Mutating an antibody Fv against a nuclear transport factor 2 family protein

The target was a nuclear transport factor 2 family protein from an unclassified Paenarthrobacter: MASIDELVRNYYLRVDEDPATVHELFCQDAAYHRPGYGALVGRERLRQFYGQERVIASGNHRLKEVLIADQSAAVRGDFEGKGHSGEDLRVSFADFFTFKEGLIQDRTTYFFMPKV

The starting Fv had a heavy chain (HC) and a light chain (LC), each numbered sequentially: VH: QVQLTESGPGLVAPSQSLSITCTVSGFSLDSNNMHWVRQPPGKGLEWLVVINSGGNTYYNSALKSRLSISKDNSKSQVFLKMNSLQTDDTAMYYCARRNGPGYWGQGTTLTVSS VL: DIELTQSPATLSVTPGDSVSLSCRASQSVVNQLHWYQQKSHESPRLLIKYAKTLESGIPSRFSGSGSGTDFTLSINSVETEDFGMYFCQQRWDQELTFGGGTKLEIK

Modelled complex:
Amino acid sequence: MASIDELVRNYYLRVDEDPATVHELFCQDAAYHRPGYGALVGRERLRQFYGQERVIASGNHRLKEVLIADQSAAVRGDFEGKGHSGEDLRVSFADFFTFKEGLIQDRTTYFFMPKV
Amino acid sequence: QVQLTESGPGLVAPSQSLSITCTVSGFSLDSNNMHWVRQPPGKGLEWLVVINSGGNTYYNSALKSRLSISKDNSKSQVFLKMNSLQTDDTAMYYCARRNGPGYWGQGTTLTVSS
Amino acid sequence: DIELTQSPATLSVTPGDSVSLSCRASQSVVNQLHWYQQKSHESPRLLIKYAKTLESGIPSRFSGSGSGTDFTLSINSVETEDFGMYFCQQRWDQELTFGGGTKLEIK
Repeated sequence: MASIDELVRNYYLRVDEDPATVHELFCQDAAYHRPGYGALVGRERLRQFYGQERVIASGNHRLKEVLIADQSAAVRGDFEGKGHSGEDLRVSFADFFTFKEGLIQDRTTYFFMPKV
Repeated sequence: QVQLTESGPGLVAPSQSLSITCTVSGFSLDSNNMHWVRQPPGKGLEWLVVINSGGNTYYNSALKSRLSISKDNSKSQVFLKMNSLQTDDTAMYYCARRNGPGYWGQGTTLTVSS
Repeated sequence: DIELTQSPATLSVTPGDSVSLSCRASQSVVNQLHWYQQKSHESPRLLIKYAKTLESGIPSRFSGSGSGTDFTLSINSVETEDFGMYFCQQRWDQELTFGGGTKLEIK
């Protein structure tokens, strides 16, 4: 059984290389919460999101810190990439994951952006 | 539509340097990671190097001192240079794309012989 | 770096047989394991990505299984076009490595 650290690393490797298959890393009833969307629930909804709806055309996640407790992880890092029209995308992010039986049960993304 | 085409010198003498170019079409180097892989005659595949979409590079550690990779996004070209060639560097050299469906060029043969 | 050991080195079969090819990694690659086919005088072709996901356009008689260190490529009812070399490849480490290959040949 892969460790939580390995599962986190595996997620970012997959999403940077082949977003169309990322849904395979999630539980059947998993949820993803991120800015700009209502909750993305279920593997098929996640397949649509990662394969068709992401603004990201390509890019790389660079992880700065991974903190693990039990079946959960908190990650912070930087993303650099391109959108589908060639626009530069750069953001610092945090992700919170929960895992169940080696799959992602929940993912929540926060972006480092000044709103207040 | 998607195409990758390798071109190189074909035959070189030992101790010389190799320069091979991969010319691509149907996709952008700004959004794709590009790899070089070689295959000696009748043998298996050996990964050499990657240059990612952002320009970062990673090398096969056994060959790192002799390899360099670069690209020119505006010309849609990726360049492999290998120094201090030996006869066991004789191989087919492939470039390959890894984002989404995997695509490989047809390869270009390098023979290192006196 | 991560070594991949493929077995058997050669597998001689009759068309219609079902076969399994093995790839063992020296350390866990989770599911970062891919399978390629290479026919004579051709470039390698991706068959299976991430241990189990069939590449678009690849016949459903091909399937992949395993995770961690032990992986299997299965061909259900081998066809004459399937003879050739099969390589596994890992991408868990930044230094990518290939297995030594299994030659699938006609008995």

All structures and changes in binding described here were predicted, not measured.

In the first step, when it came to LC tyrosine 50 to aspartate, predicted binding got far worse. In CDR-L2, the tyrosine had rested against target Arg14 and Asp18, whereas the variant could not be placed reliably on the target. Aspartate removed the broad ring and probably brought a negative charge too near Asp18. The starting design remained the parent sequence, on which the next mutations were made.

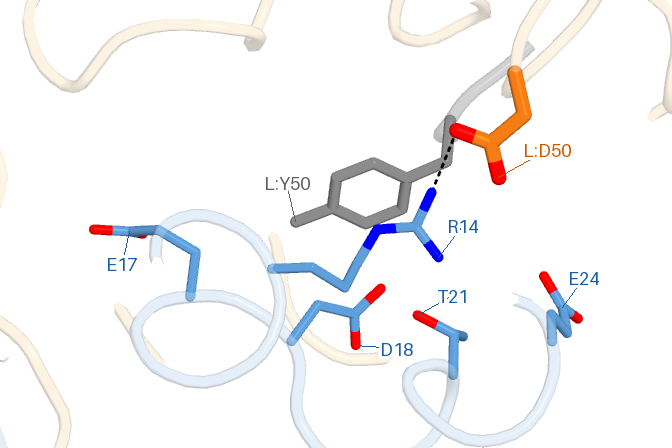
LC tyrosine 50 to aspartate near target Arg14 and Asp18, with the old side chain gray, the new one orange and target residues blue. Dashes in these pictures mark polar contacts in a single prediction; a bond that most other predictions lack is treated as absent in the text.

Step two combined HC aspartate 30 to tyrosine, HC asparagine 99 to histidine and LC threonine 53 to valine. According to the prediction, this variant bound far worse than the parent sequence. HC Asp30 had only grazed target Ser58 and Lys82, and HC Asn99 target Asp16 and Glu17. LC Thr53, in CDR-L2, had hydrogen-bonded to target Glu24, which a valine side chain cannot do. No dependable complex emerged, and the trio was dropped.

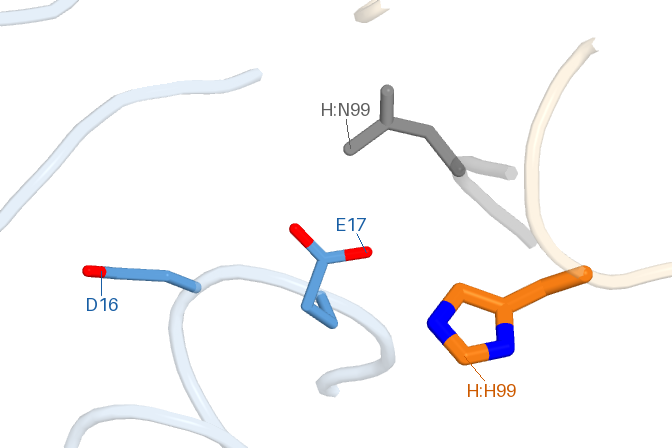
HC asparagine 99 to histidine, overlaid on the parent's pose beside target Asp16 and Glu17.

For step three, HC serine 53 to aspartate, LC serine 28 to isoleucine and LC valine 30 to alanine, computed affinity declined steeply. In CDR-L1, Val30 had nestled against target Glu6 and Asn10 while Ser28 brushed Glu6; HC Ser53 had no consistent partner. The smaller alanine may have left a gap against the target helix, but the variant's placement was uncertain and no single mutation could be blamed.

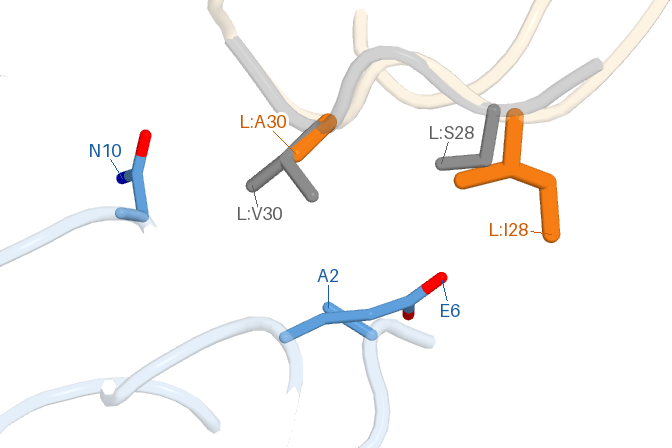
LC valine 30 to alanine and serine 28 to isoleucine, overlaid on the parent's pose near target Glu6 and Asn10.

Step four, LC threonine 53 to arginine, was predicted to give a much worse binder. The threonine's hydrogen bond to target Glu24 was given up, and no trustworthy structure showed what replaced it. Arginine can pair with glutamate, so the contacts did not explain this result.

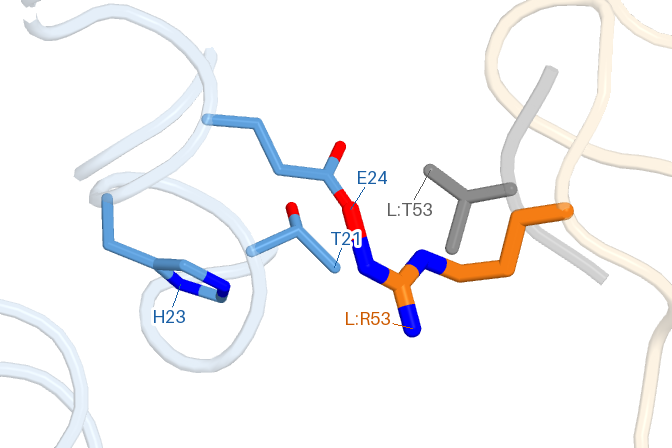
LC threonine 53 to arginine beside target Thr21, His23 and Glu24.

With HC serine 31 to glutamate, HC arginine 98 to isoleucine and LC tyrosine 50 to asparagine in step five, the predicted binding outlook was strongly negative. HC Ser31 had lightly touched target Ser58, and HC Arg98 target Glu17. The variant found no convincing orientation. Losing the LC Tyr50 ring from target Arg14 and Asp18 was a plausible cause, though this step did not isolate it.

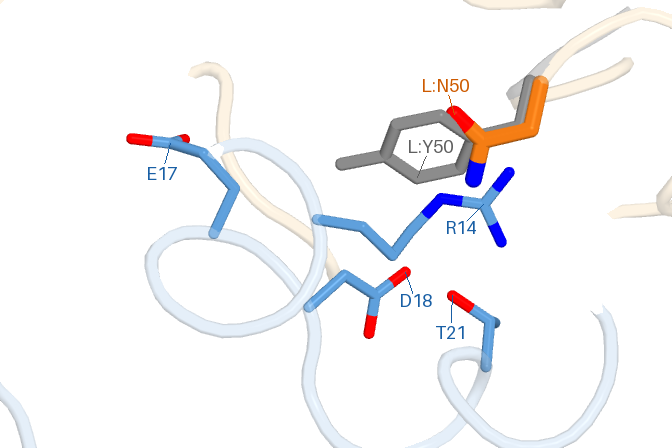
LC tyrosine 50 to asparagine, overlaid on the parent's pose near target Arg14 and Asp18.

In step six, LC glutamine 32 to isoleucine had a very unfavorable effect on modelled binding. This CDR-L1 glutamine had both hydrogen-bonded to target Asn10 and leaned on Leu13. Isoleucine is branched and lacks the amide, so hydrophobic surface alone was apparently insufficient, although its own contacts could not be established.

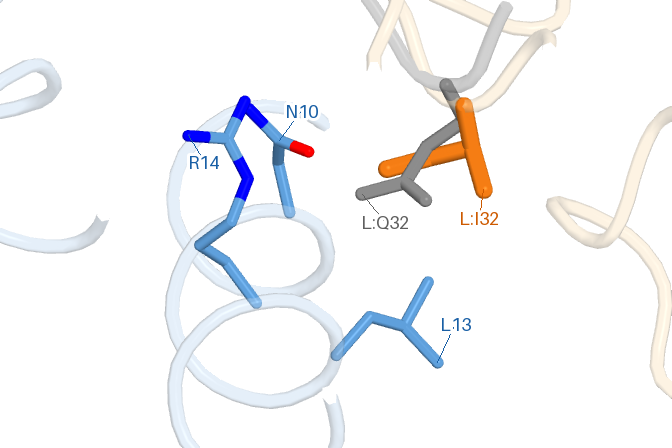
LC glutamine 32 to isoleucine beside target Asn10, Leu13 and Arg14.

When it came to LC threonine 53 to valine alone, in step seven, predicted binding got far worse. Valine has nearly the shape of threonine, with a methyl replacing the hydroxyl. Even without a reliable complex, that close resemblance pointed to the lost hydrogen bond with target Glu24. This mutation could also have sufficed for the decline in step two.

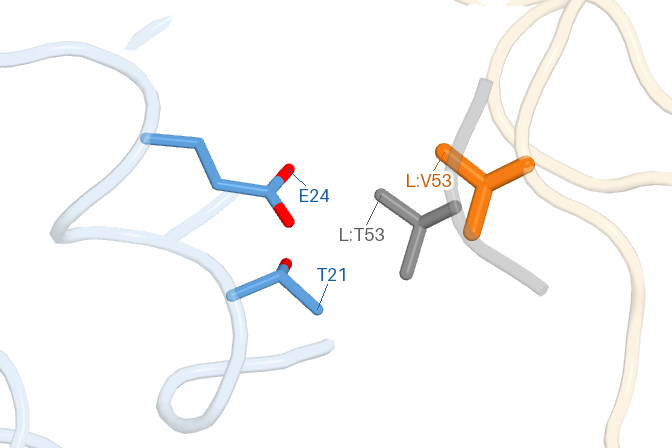
LC threonine 53 to valine beside target Thr21 and Glu24.

Step eight made HC aspartate 30 to glutamate, HC serine 53 to glycine and LC threonine 53 to aspartate. By the prediction, the variant bound far worse than the parent sequence. The HC positions had contributed little contact, whereas the new LC aspartate may have been repelled by target Glu24. The arrangement was too uncertain to confirm this.

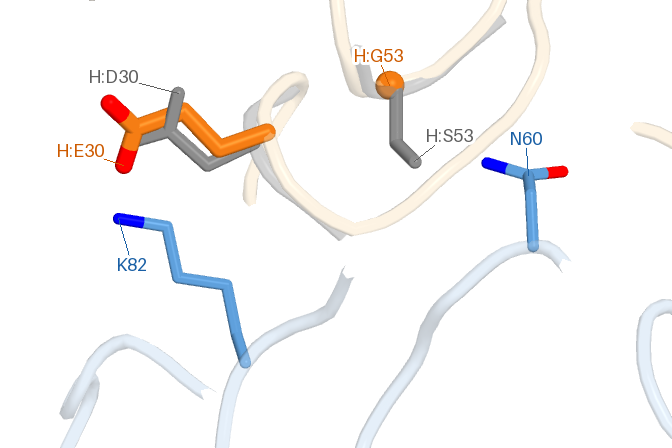
HC aspartate 30 to glutamate and serine 53 to glycine, overlaid on the parent's pose near target Asn60 and Lys82.

For step nine, LC threonine 53 to serine, LC arginine 91 to methionine and LC aspartate 93 to glycine, computed affinity fell sharply. In CDR-L3, Arg91 had formed a salt bridge with target Glu17, and Asp93 had skimmed target Arg9. Serine kept a hydroxyl, but methionine removed the positive charge and glycine may have loosened the loop. No credible complex distinguished these possibilities, and the starting design was still the parent sequence.

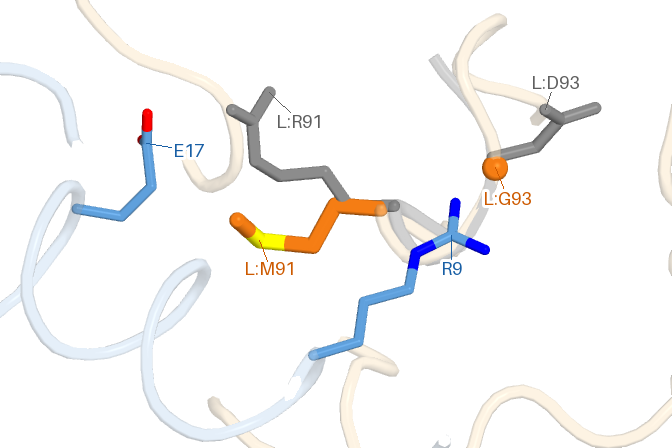
LC arginine 91 to methionine and aspartate 93 to glycine, overlaid on the parent's pose near target Arg9 and Glu17.

Step ten, HC asparagine 32 to tyrosine with LC asparagine 31 to aspartate and LC threonine 53 to arginine, was predicted to give a much better binder. In CDR-L1, Asn31 had hydrogen-bonded to target Asn10 and Arg14; aspartate kept the Asn10 bond and made a salt bridge with Arg14. LC Arg53 lay against target Thr21 and Glu24, replacing the hydrogen bond to Glu24 with a salt bridge. HC position 32 had no persistent contact before or after, while the unchanged HC Arg98 gained a salt bridge to target Glu17.

Better charge matching probably helped, but no mutation could take the credit alone. LC Arg53 had fared badly by itself in step four, so its effect may have depended on its companions. All three mutations entered the new parent sequence.

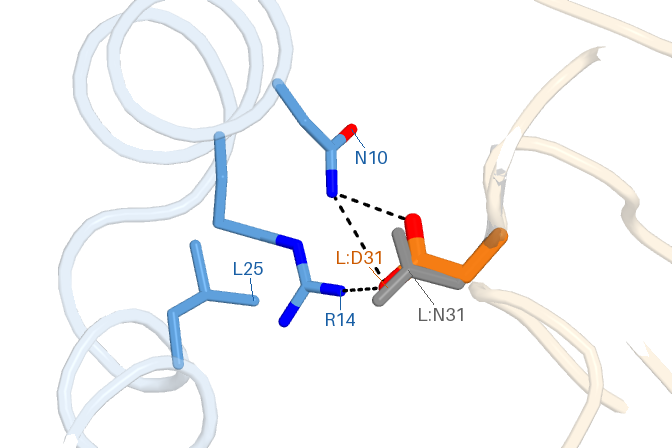
LC asparagine 31 to aspartate beside target Asn10, Arg14 and Leu25.

With LC tyrosine 50 to glutamate in step eleven, the predicted outlook was strongly negative against this new parent. The ring's packing against target Arg14 and Asp18 gave way to a poorly defined complex. Aspartate, asparagine and glutamate had each appeared here in losing variants, suggesting that the aromatic ring mattered.

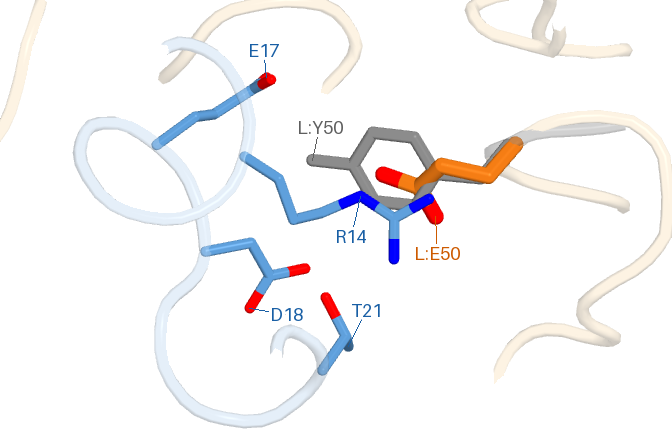
LC tyrosine 50 to glutamate, overlaid on the parent's pose near target Arg14 and Asp18.

In step twelve, LC arginine 91 to asparagine was roughly neutral for modelled binding. Packing and a salt bridge with target Glu17 were exchanged for a hydrogen bond to the same residue. A neutral polar contact seemed sufficient, perhaps because HC Arg98 also paired with Glu17. The parent sequence kept LC Arg91.

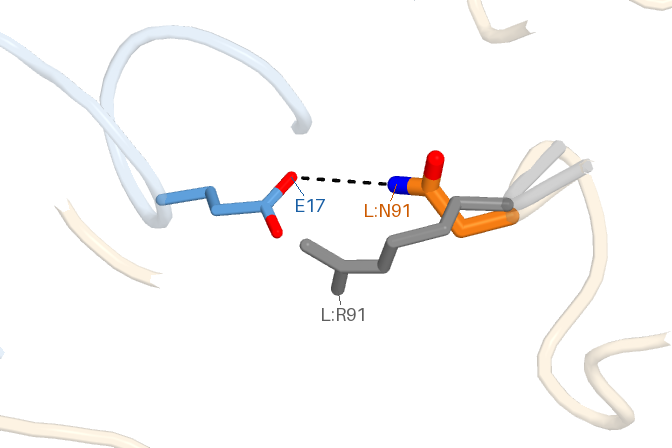
LC arginine 91 to asparagine beside target Glu17.

As for step thirteen, LC aspartate 31 to tyrosine, predicted binding got far worse. The hydrogen bond to target Asn10 and salt bridge to Arg14 disappeared, leaving only a glancing touch on Asn10. Neighboring LC Val30 also lost its packing against target Ala2, hinting that the bulky ring disturbed the loop's fit.

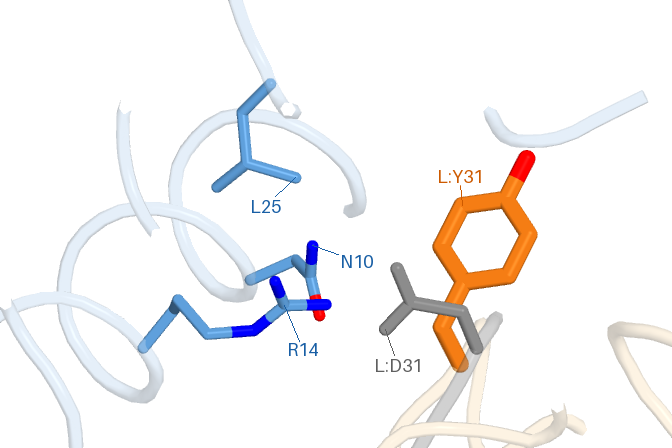
LC aspartate 31 to tyrosine beside target Asn10, Arg14 and Leu25.

According to the prediction for step fourteen, the HC serine 31 to arginine variant bound about as well as the parent sequence. This CDR-H1 position traded a faint contact with target Ser58 for a hydrogen bond to target His84. A peripheral bond may add little when water competes for it and a flexible side chain must be held still. The mutation was not kept.

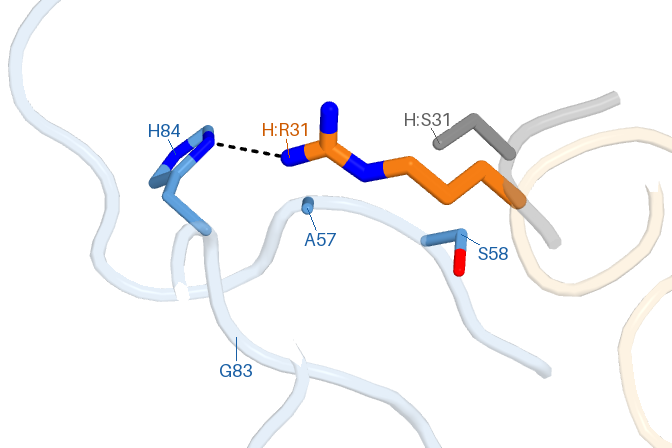
HC serine 31 to arginine beside target Ser58 and His84.

For step fifteen, LC aspartate 31 to phenylalanine, computed affinity dropped far below that of the parent sequence. The polar links to target Asn10 and Arg14 vanished, and the ring merely brushed target Leu7 and Asn10. LC Arg91 also lost its packing against target Glu17. As with tyrosine, a large uncharged ring seemed a poor substitute for a compact carboxylate.

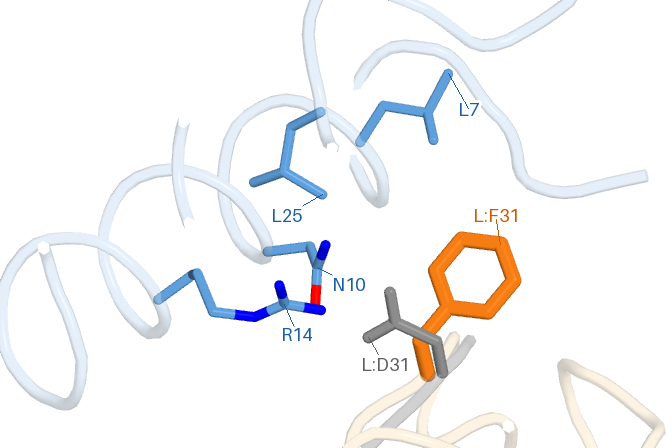
LC aspartate 31 to phenylalanine beside target Leu7, Asn10 and Arg14.

Step sixteen, HC arginine 98 to phenylalanine, was predicted to give a better binder and was kept. This CDR-H3 position surrendered its salt bridge with target Glu17, which the phenylalanine scarcely reached, so the contacts did not explain the gain. Possibly that bridge was dispensable while LC Arg91 engaged the same glutamate.

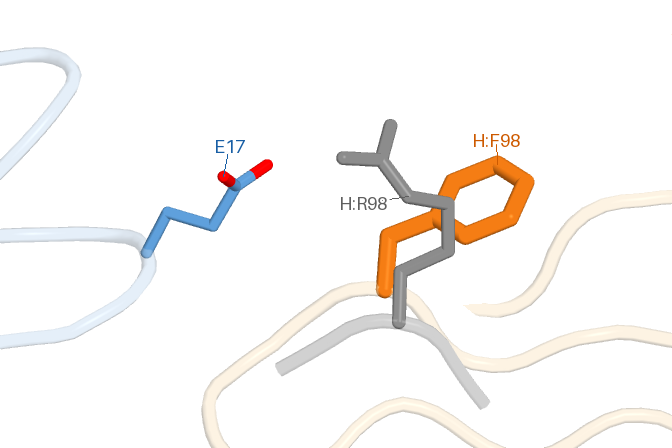
HC arginine 98 to phenylalanine beside target Glu17.

The best design overall carried HC Tyr32, HC Phe98, LC Asp31 and LC Arg53. It had a confidently modelled interface and was predicted to bind far better than the start.

Its sequence was: VH: QVQLTESGPGLVAPSQSLSITCTVSGFSLDSYNMHWVRQPPGKGLEWLVVINSGGNTYYNSALKSRLSISKDNSKSQVFLKMNSLQTDDTAMYYCARFNGPGYWGQGTTLTVSS VL: DIELTQSPATLSVTPGDSVSLSCRASQSVVDQLHWYQQKSHESPRLLIKYAKRLESGIPSRFSGSGSGTDFTLSINSVETEDFGMYFCQQRWDQELTFGGGTKLEIK

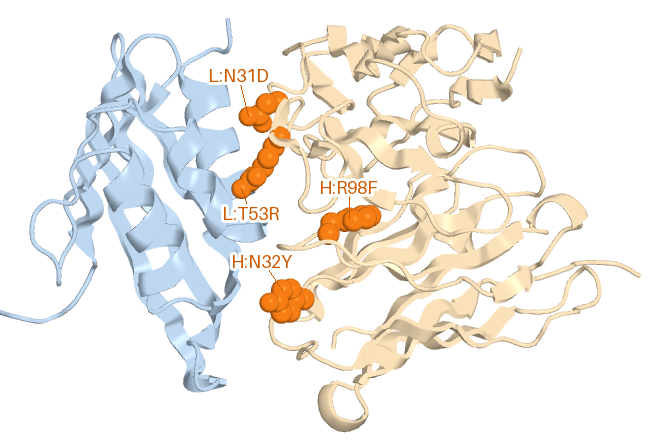
The whole final complex, with the target pale blue, the binder pale orange and side chains that differ from the start as orange spheres.

The predictions favored an interface carried mainly by the LC, with charges matched to the target's helices and an adjoining loop. LC Asp31 paired with target Arg14, while LC Lys49, Arg53 and Arg91 met target Asp18, Glu24 and Glu17, respectively. LC Arg53 was favored only alongside LC Asp31 and HC Tyr32, and LC position 91 tolerated asparagine while HC Arg98 was present.

Around those charges, the predictions favored an aromatic LC Tyr50 against target Arg14 and Asp18, also hydrogen-bonded to Glu17, and a polar LC Gln32 at target Asn10 and Leu13. LC Val30 and Trp92 supplied packing along the same helix, although Trp92, like LC Lys49, was never varied. The HC added packing from Asp30 against target Lys82 and a backbone hydrogen bond from Gly100 to target Glu17, with phenylalanine preferred over arginine at HC position 98. The clearest choices to avoid, by these predictions, were acids at LC position 50, aromatic rings at LC position 31, isoleucine at LC position 32 and valine at LC position 53.